# Ranking nanobody variants against the resolvase RusA

The starting design is a 123-residue nanobody modelled against a strand and a neighbouring helix of RusA, a prophage-encoded Holliday junction resolvase from Brevibacterium.

Target sequence: MTQAAPASVSTIVVDVPDNEWISANSRLHWRPERQRKIALRNRGLFLARQTRLAIPTPCRLVVEVGLRTHGRADPDNCAPTVKCLIDGMVQARALVDDSSDHIVSTTYERGPRVTEQGWRRITLKFIHEHVPE

Starting design: ELQLVESGGGLVQAGGSLTVSCAASGFTFSNLILGWSRQAPGKERELVAMIYSDGRTIYADTVEGRFTISRDNAKNTLYLQMNSLKPEDTAMYYCVAYDIRPYGRTIYLRPYWGQGTQVTVSG

All structures here are computed, and all outcomes are judged from their interfaces rather than measured. Numbering is sequential along each chain, not by an antibody scheme.

In CDR3, the backbone of I107 and L109 pairs with the target strand at T11, V13 and D15. CDR1 and CDR2 meet the target helix, where both hydrogen-bond to Q50. Each round applies swaps to the template, the best design so far.

## T to L at position 106, R to F at position 110

Binder T106 rests on target T11, while R110 lies against target W119 and forms salt bridges with D15 and E116. The variant shows greatly reduced predicted binding. No reliable pose emerges, so the lost charge is only a possible cause.

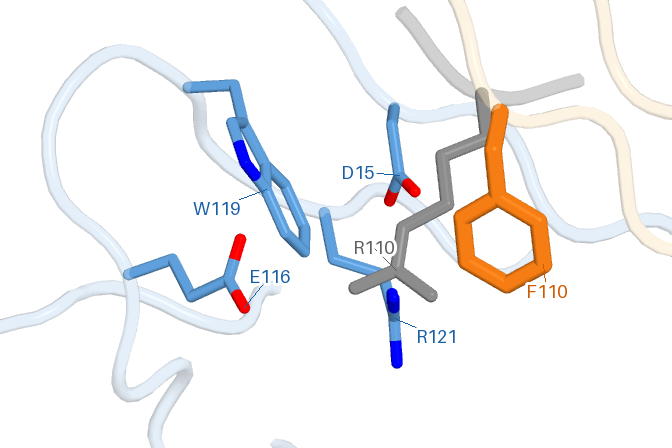
R to F at position 110 near target D15, E116 and W119, with the old side chain gray, the new one orange and target residues blue. Throughout, dashed lines are the polar contacts of just the one model drawn; some don't hold up in repeat predictions, and the text doesn't count them.

## R to E at position 56, Y to Q at position 59, L to K at position 109

Binder R56 sits near the like-charged target R49, Y59 grazes target Q35, and L109 presses on target R43 and L47. Binding is expected to fall far below the template's. The variant cannot be placed with confidence, but lysine may be repelled by target R43.

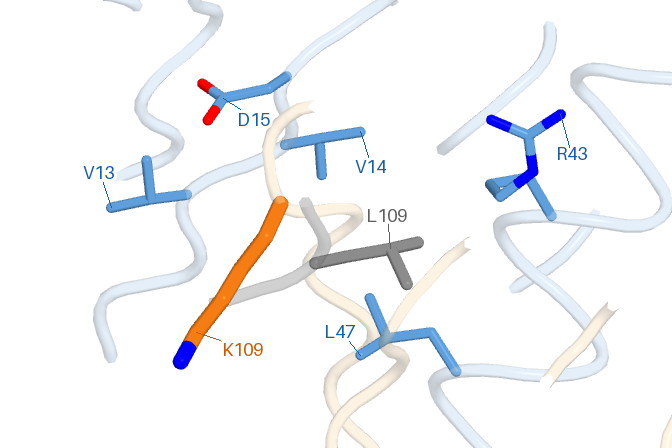
L to K at position 109, overlaid on the template's pose near target R43 and L47.

## Y to W at position 52, S to T at position 53, Y to N at position 108

Binder Y52 contacts target N42 and F46, S53 hydrogen-bonds to target Q50, and Y108 covers target V13. The prediction is much weaker binding. Without a dependable pose, crowding at the helix cannot be told apart from lost packing on the strand.

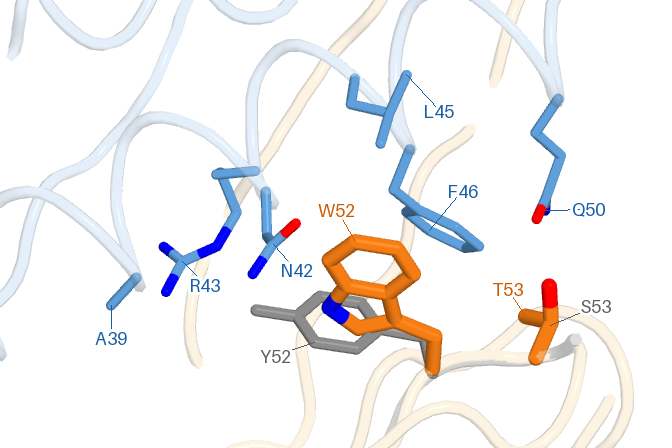
Y to W at position 52 and S to T at position 53, overlaid on the template's pose near target N42, F46 and Q50.

## I to V at position 58, I to R at position 100

Binder I58 touches target I38 and A39, and I100 nestles against target L47 and Q50. With these swaps, predicted binding is sharply reduced. The pose is uncertain, though a long, charged arginine plausibly suits the nonpolar target L47 poorly.

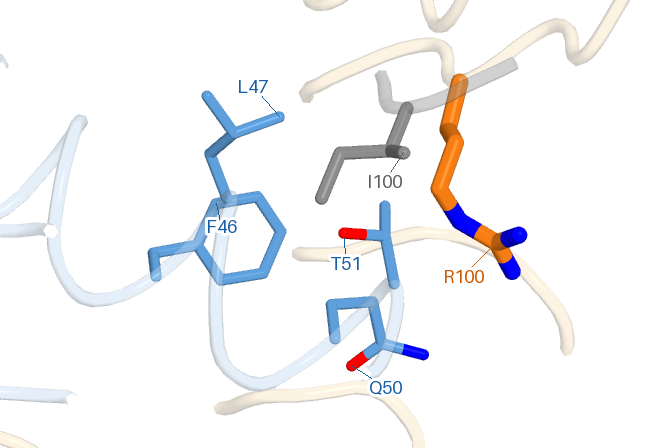
I to R at position 100, near target F46, L47 and Q50.

## Y to G at position 98, I to Y at position 107, L to W at position 109

Binder Y98 contacts target P17 and R43 and hydrogen-bonds to E20, while binder I107 and L109 both lean on target L47. Modelling suggests that the swaps loosen binding severely. No convincing complex forms, perhaps because glycine leaves a gap while two large rings crowd the helix.

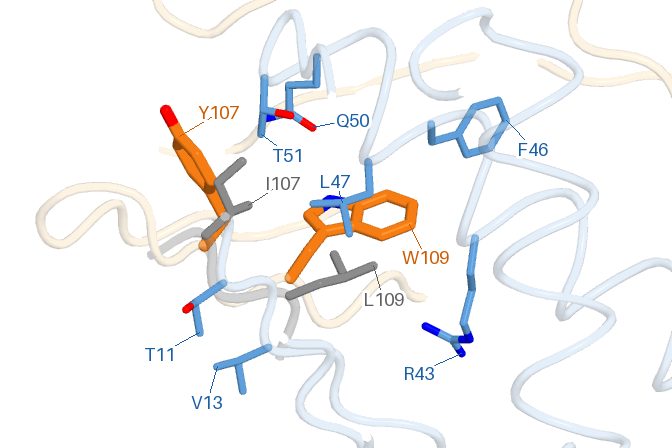
I to Y at position 107 and L to W at position 109, near target R43, L47 and T51.

## N to D at position 31, I to T at position 58, P to S at position 111

Binder N31 bonds through its backbone to target Q50, I58 meets target I38 and A39, and P111 sits against target D15, P17 and W119. The result is a predicted regression from the template.

In a shifted pose, D31 keeps the backbone bond, T58 has no steady partner, and S111 hydrogen-bonds to target R43. The new contacts probably fail to repay the lost packing.

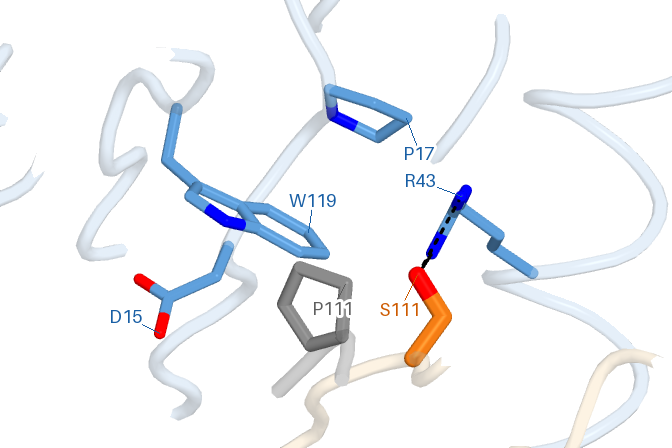
P to S at position 111, near target P17, R43 and W119.

## N to S at position 31, Y to L at position 108, L to F at position 109

Binder N31 bonds to target Q50, Y108 covers target V13, and L109 contacts target R43 and L47. The variant shows essentially unchanged predicted binding. The pose shifts, but all three positions keep these contacts, and F109 adds target V14. The backbone bonds at 31 and 109 may explain some of this tolerance.

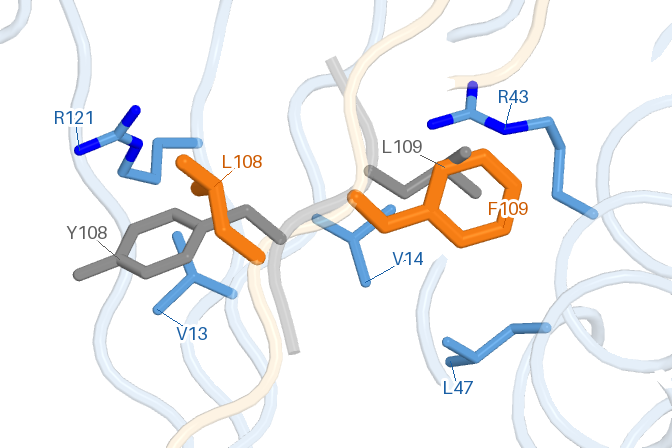
Y to L at position 108 and L to F at position 109, near target V13, V14, R43 and L47.

## Y to N at position 52, P to H at position 111

Binder Y52 spans target N42 and F46, and P111 touches target D15, P17 and W119. Binding is expected to decrease relative to the template. N52 reaches only target F46, and H111 loses target D15. Binder R110 also loses its salt bridge to target E116, so either site could be responsible.

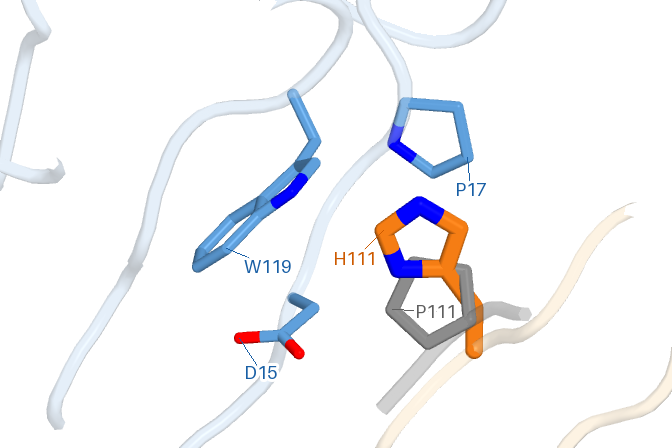
P to H at position 111, near target D15, P17 and W119.

## L to A at position 109, P to D at position 111

Binder L109 leans on target R43 and L47, and P111 on target D15, P17 and W119. The prediction is little change in binding. A109 retains the strand pairing and target L47, while D111 trades proline's packing for a salt bridge to target R43. Gains and losses may cancel, and the template stays.

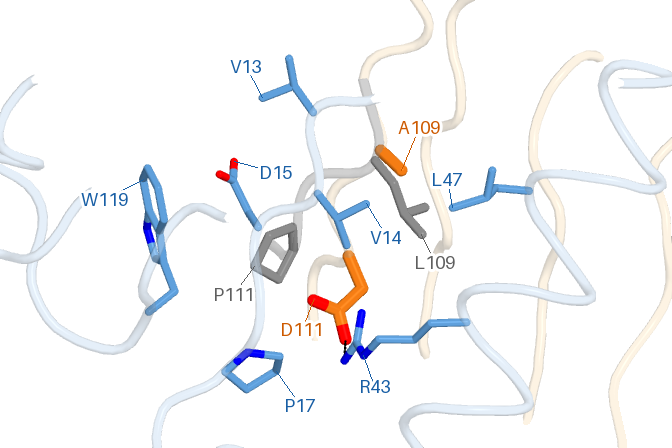
L to A at position 109 and P to D at position 111, near target D15, R43 and L47.

## R to S at position 105, P to A at position 111

Binder R105 only brushes target T11, and P111 lies against target D15, P17 and W119. With these swaps, binding is presumably maintained. S105 pairs with the backbone of target T11, and A111 keeps target W119 while its backbone bonds to D15. These bonds may offset a lost salt bridge to target E116.

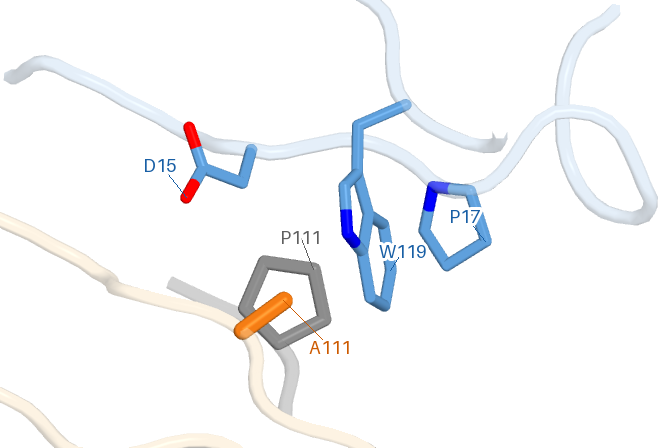
P to A at position 111, near target D15, P17 and W119.

## Y to F at position 52, I to T at position 100, R to K at position 110

Binder Y52 and I100 rest on the target helix, and R110 bridges target D15 and E116. The modelled complex suggests much looser binding.

F52 keeps tyrosine's contacts, and T100 touches target L47 and T51 but loses Q50. K110 retains only the E116 salt bridge, and both it and binder W113 lose target W119. Several conservative swaps may add up to a large loss.

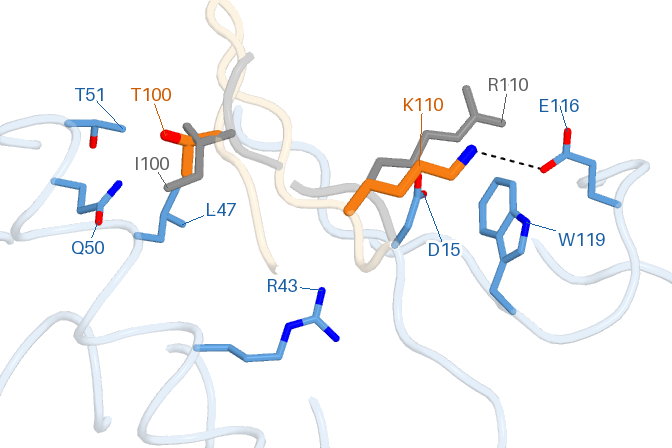
I to T at position 100 and R to K at position 110, near target D15, L47, T51 and E116.

## D to N at position 54, R to G at position 110

Binder D54 skims target R49, while R110 engages target D15, E116 and W119. This round is a steep predicted regression. No trustworthy pose results, but glycine removes the side chain and may make the paired strand too flexible.

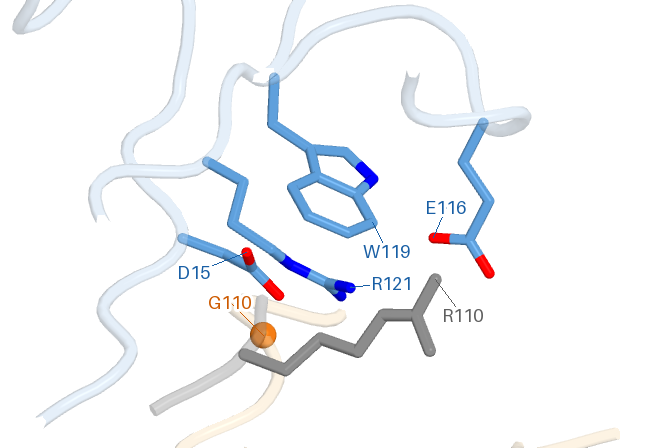
R to G at position 110, near target D15, E116 and W119.

## N to F at position 31, Y to K at position 52, Y to I at position 108

Binder N31 bonds to target Q50, Y52 contacts target N42 and F46, and Y108 covers target V13. The variant shows far weaker predicted binding. Its placement is unresolved, though losing the aromatic ring beside target F46 could contribute.

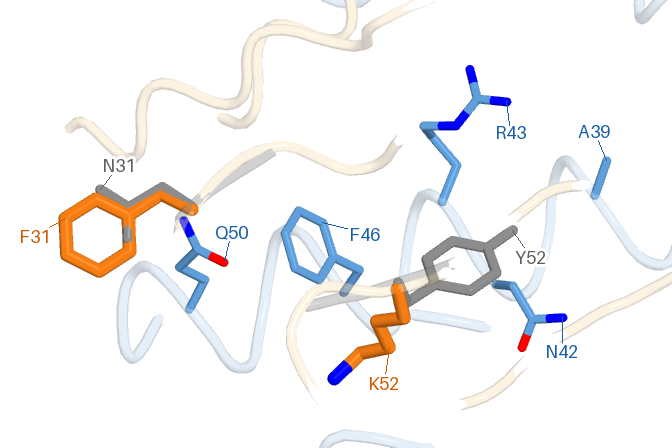
N to F at position 31 and Y to K at position 52, overlaid on the template's pose near target F46 and Q50.

## Y to W at position 98, I to N at position 100, Y to M at position 108

Binder Y98 meets target P17, E20 and R43, I100 meets target L47 and Q50, and Y108 meets target V13. Binding is expected to drop steeply, and no firm pose emerges. Every more polar replacement for I100 accompanies a large loss, which suggests a need for nonpolar packing, although none is tested alone.

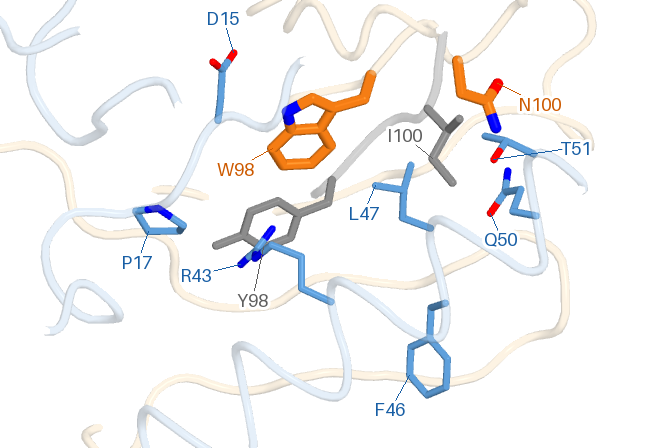
Y to W at position 98 and I to N at position 100, near target P17, R43, L47 and Q50.

## L to A at position 109, R to W at position 110

Binder L109 presses on target R43 and L47, and R110 holds its salt bridges to target D15 and E116. The prediction is enhanced binding, and both swaps enter the template.

A109 keeps the strand pairing, touches target V14 and bonds through its backbone to target R43. W110 rests on target D15, and binder Y52 gains a hydrogen bond to target N42. The salt bridges appear dispensable here, so lost charge alone seems not to explain the earlier losses at 110. Alanine may let the backbone settle closer, but this round isolates neither swap.

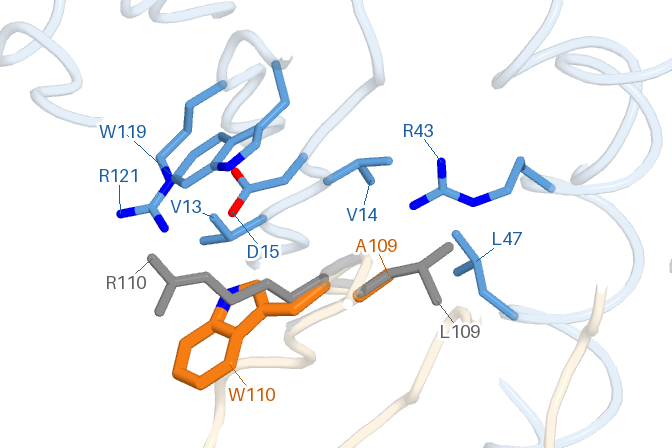
L to A at position 109 and R to W at position 110, near target V14, D15 and R43.

## N to D at position 31, I to V at position 33, W to R at position 110

In the new template, N31 bonds to target Q50, I33 touches target F46, and W110 lies on target D15. With these swaps, binding is presumably enhanced, and all three are kept.

D31 preserves the backbone bond, V33 meets target Q50, and R110 recovers target W119 and both salt bridges. The pose shifts, bringing binder L47 and M50 onto target F46 while binder Y52 leaves target N42. The gain may come from the restored charge pairs, the new seating or both.

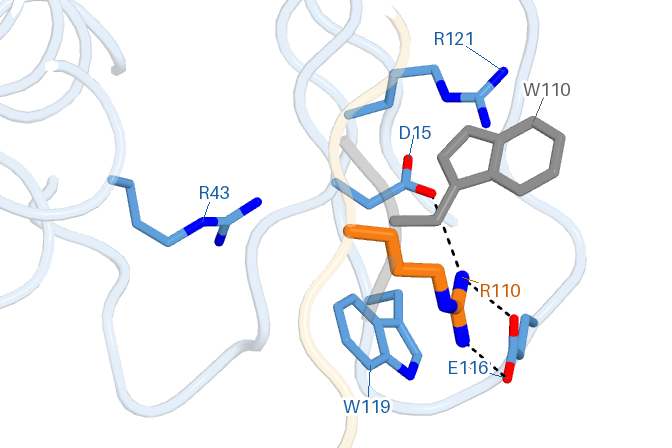
W to R at position 110, near target D15, E116 and W119.

## The resulting design and what the target favors

This last variant ranks highest, with predicted binding far better than the start's and a confidently modelled interface. It carries N to D at position 31, I to V at position 33 and L to A at position 109.

Final design: ELQLVESGGGLVQAGGSLTVSCAASGFTFSDLVLGWSRQAPGKERELVAMIYSDGRTIYADTVEGRFTISRDNAKNTLYLQMNSLKPEDTAMYYCVAYDIRPYGRTIYARPYWGQGTQVTVSG

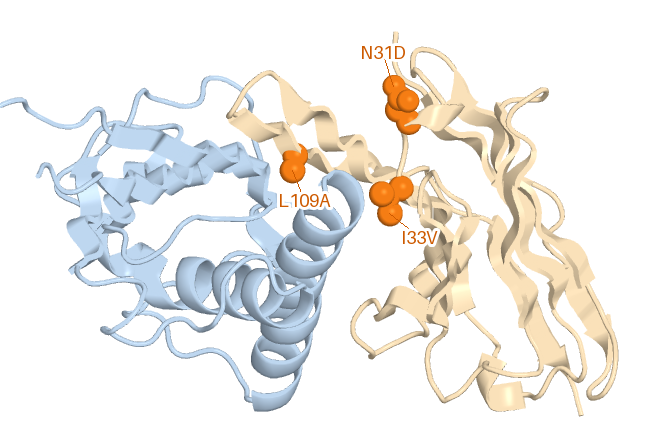
The final complex, with the target pale blue, the binder pale orange and side chains that differ from the start as orange spheres.

The predictions favor a CDR3 whose backbone at 105, 107 and 109 pairs with target T11, V13 and D15. Along it, they favor isoleucine at 107, a hydrophobic residue at 108 and a small alanine at 109, although leucine and phenylalanine also fit there. Arginine at 110 complements target D15, E116 and W119, with tryptophan workable beside A109. Proline suits 111, and alanine or aspartate is tolerated in the combinations tried.

Against the target helix, the predictions favor tyrosines at 52 and 98, isoleucine at 100, and hydrogen bonds from 31 and 53 to target Q50. They disfavor polar residues at 100, lysine or tryptophan at 109, glycine at 110, and replacing either tyrosine. Each of these cautions is an inference from swaps made in combination.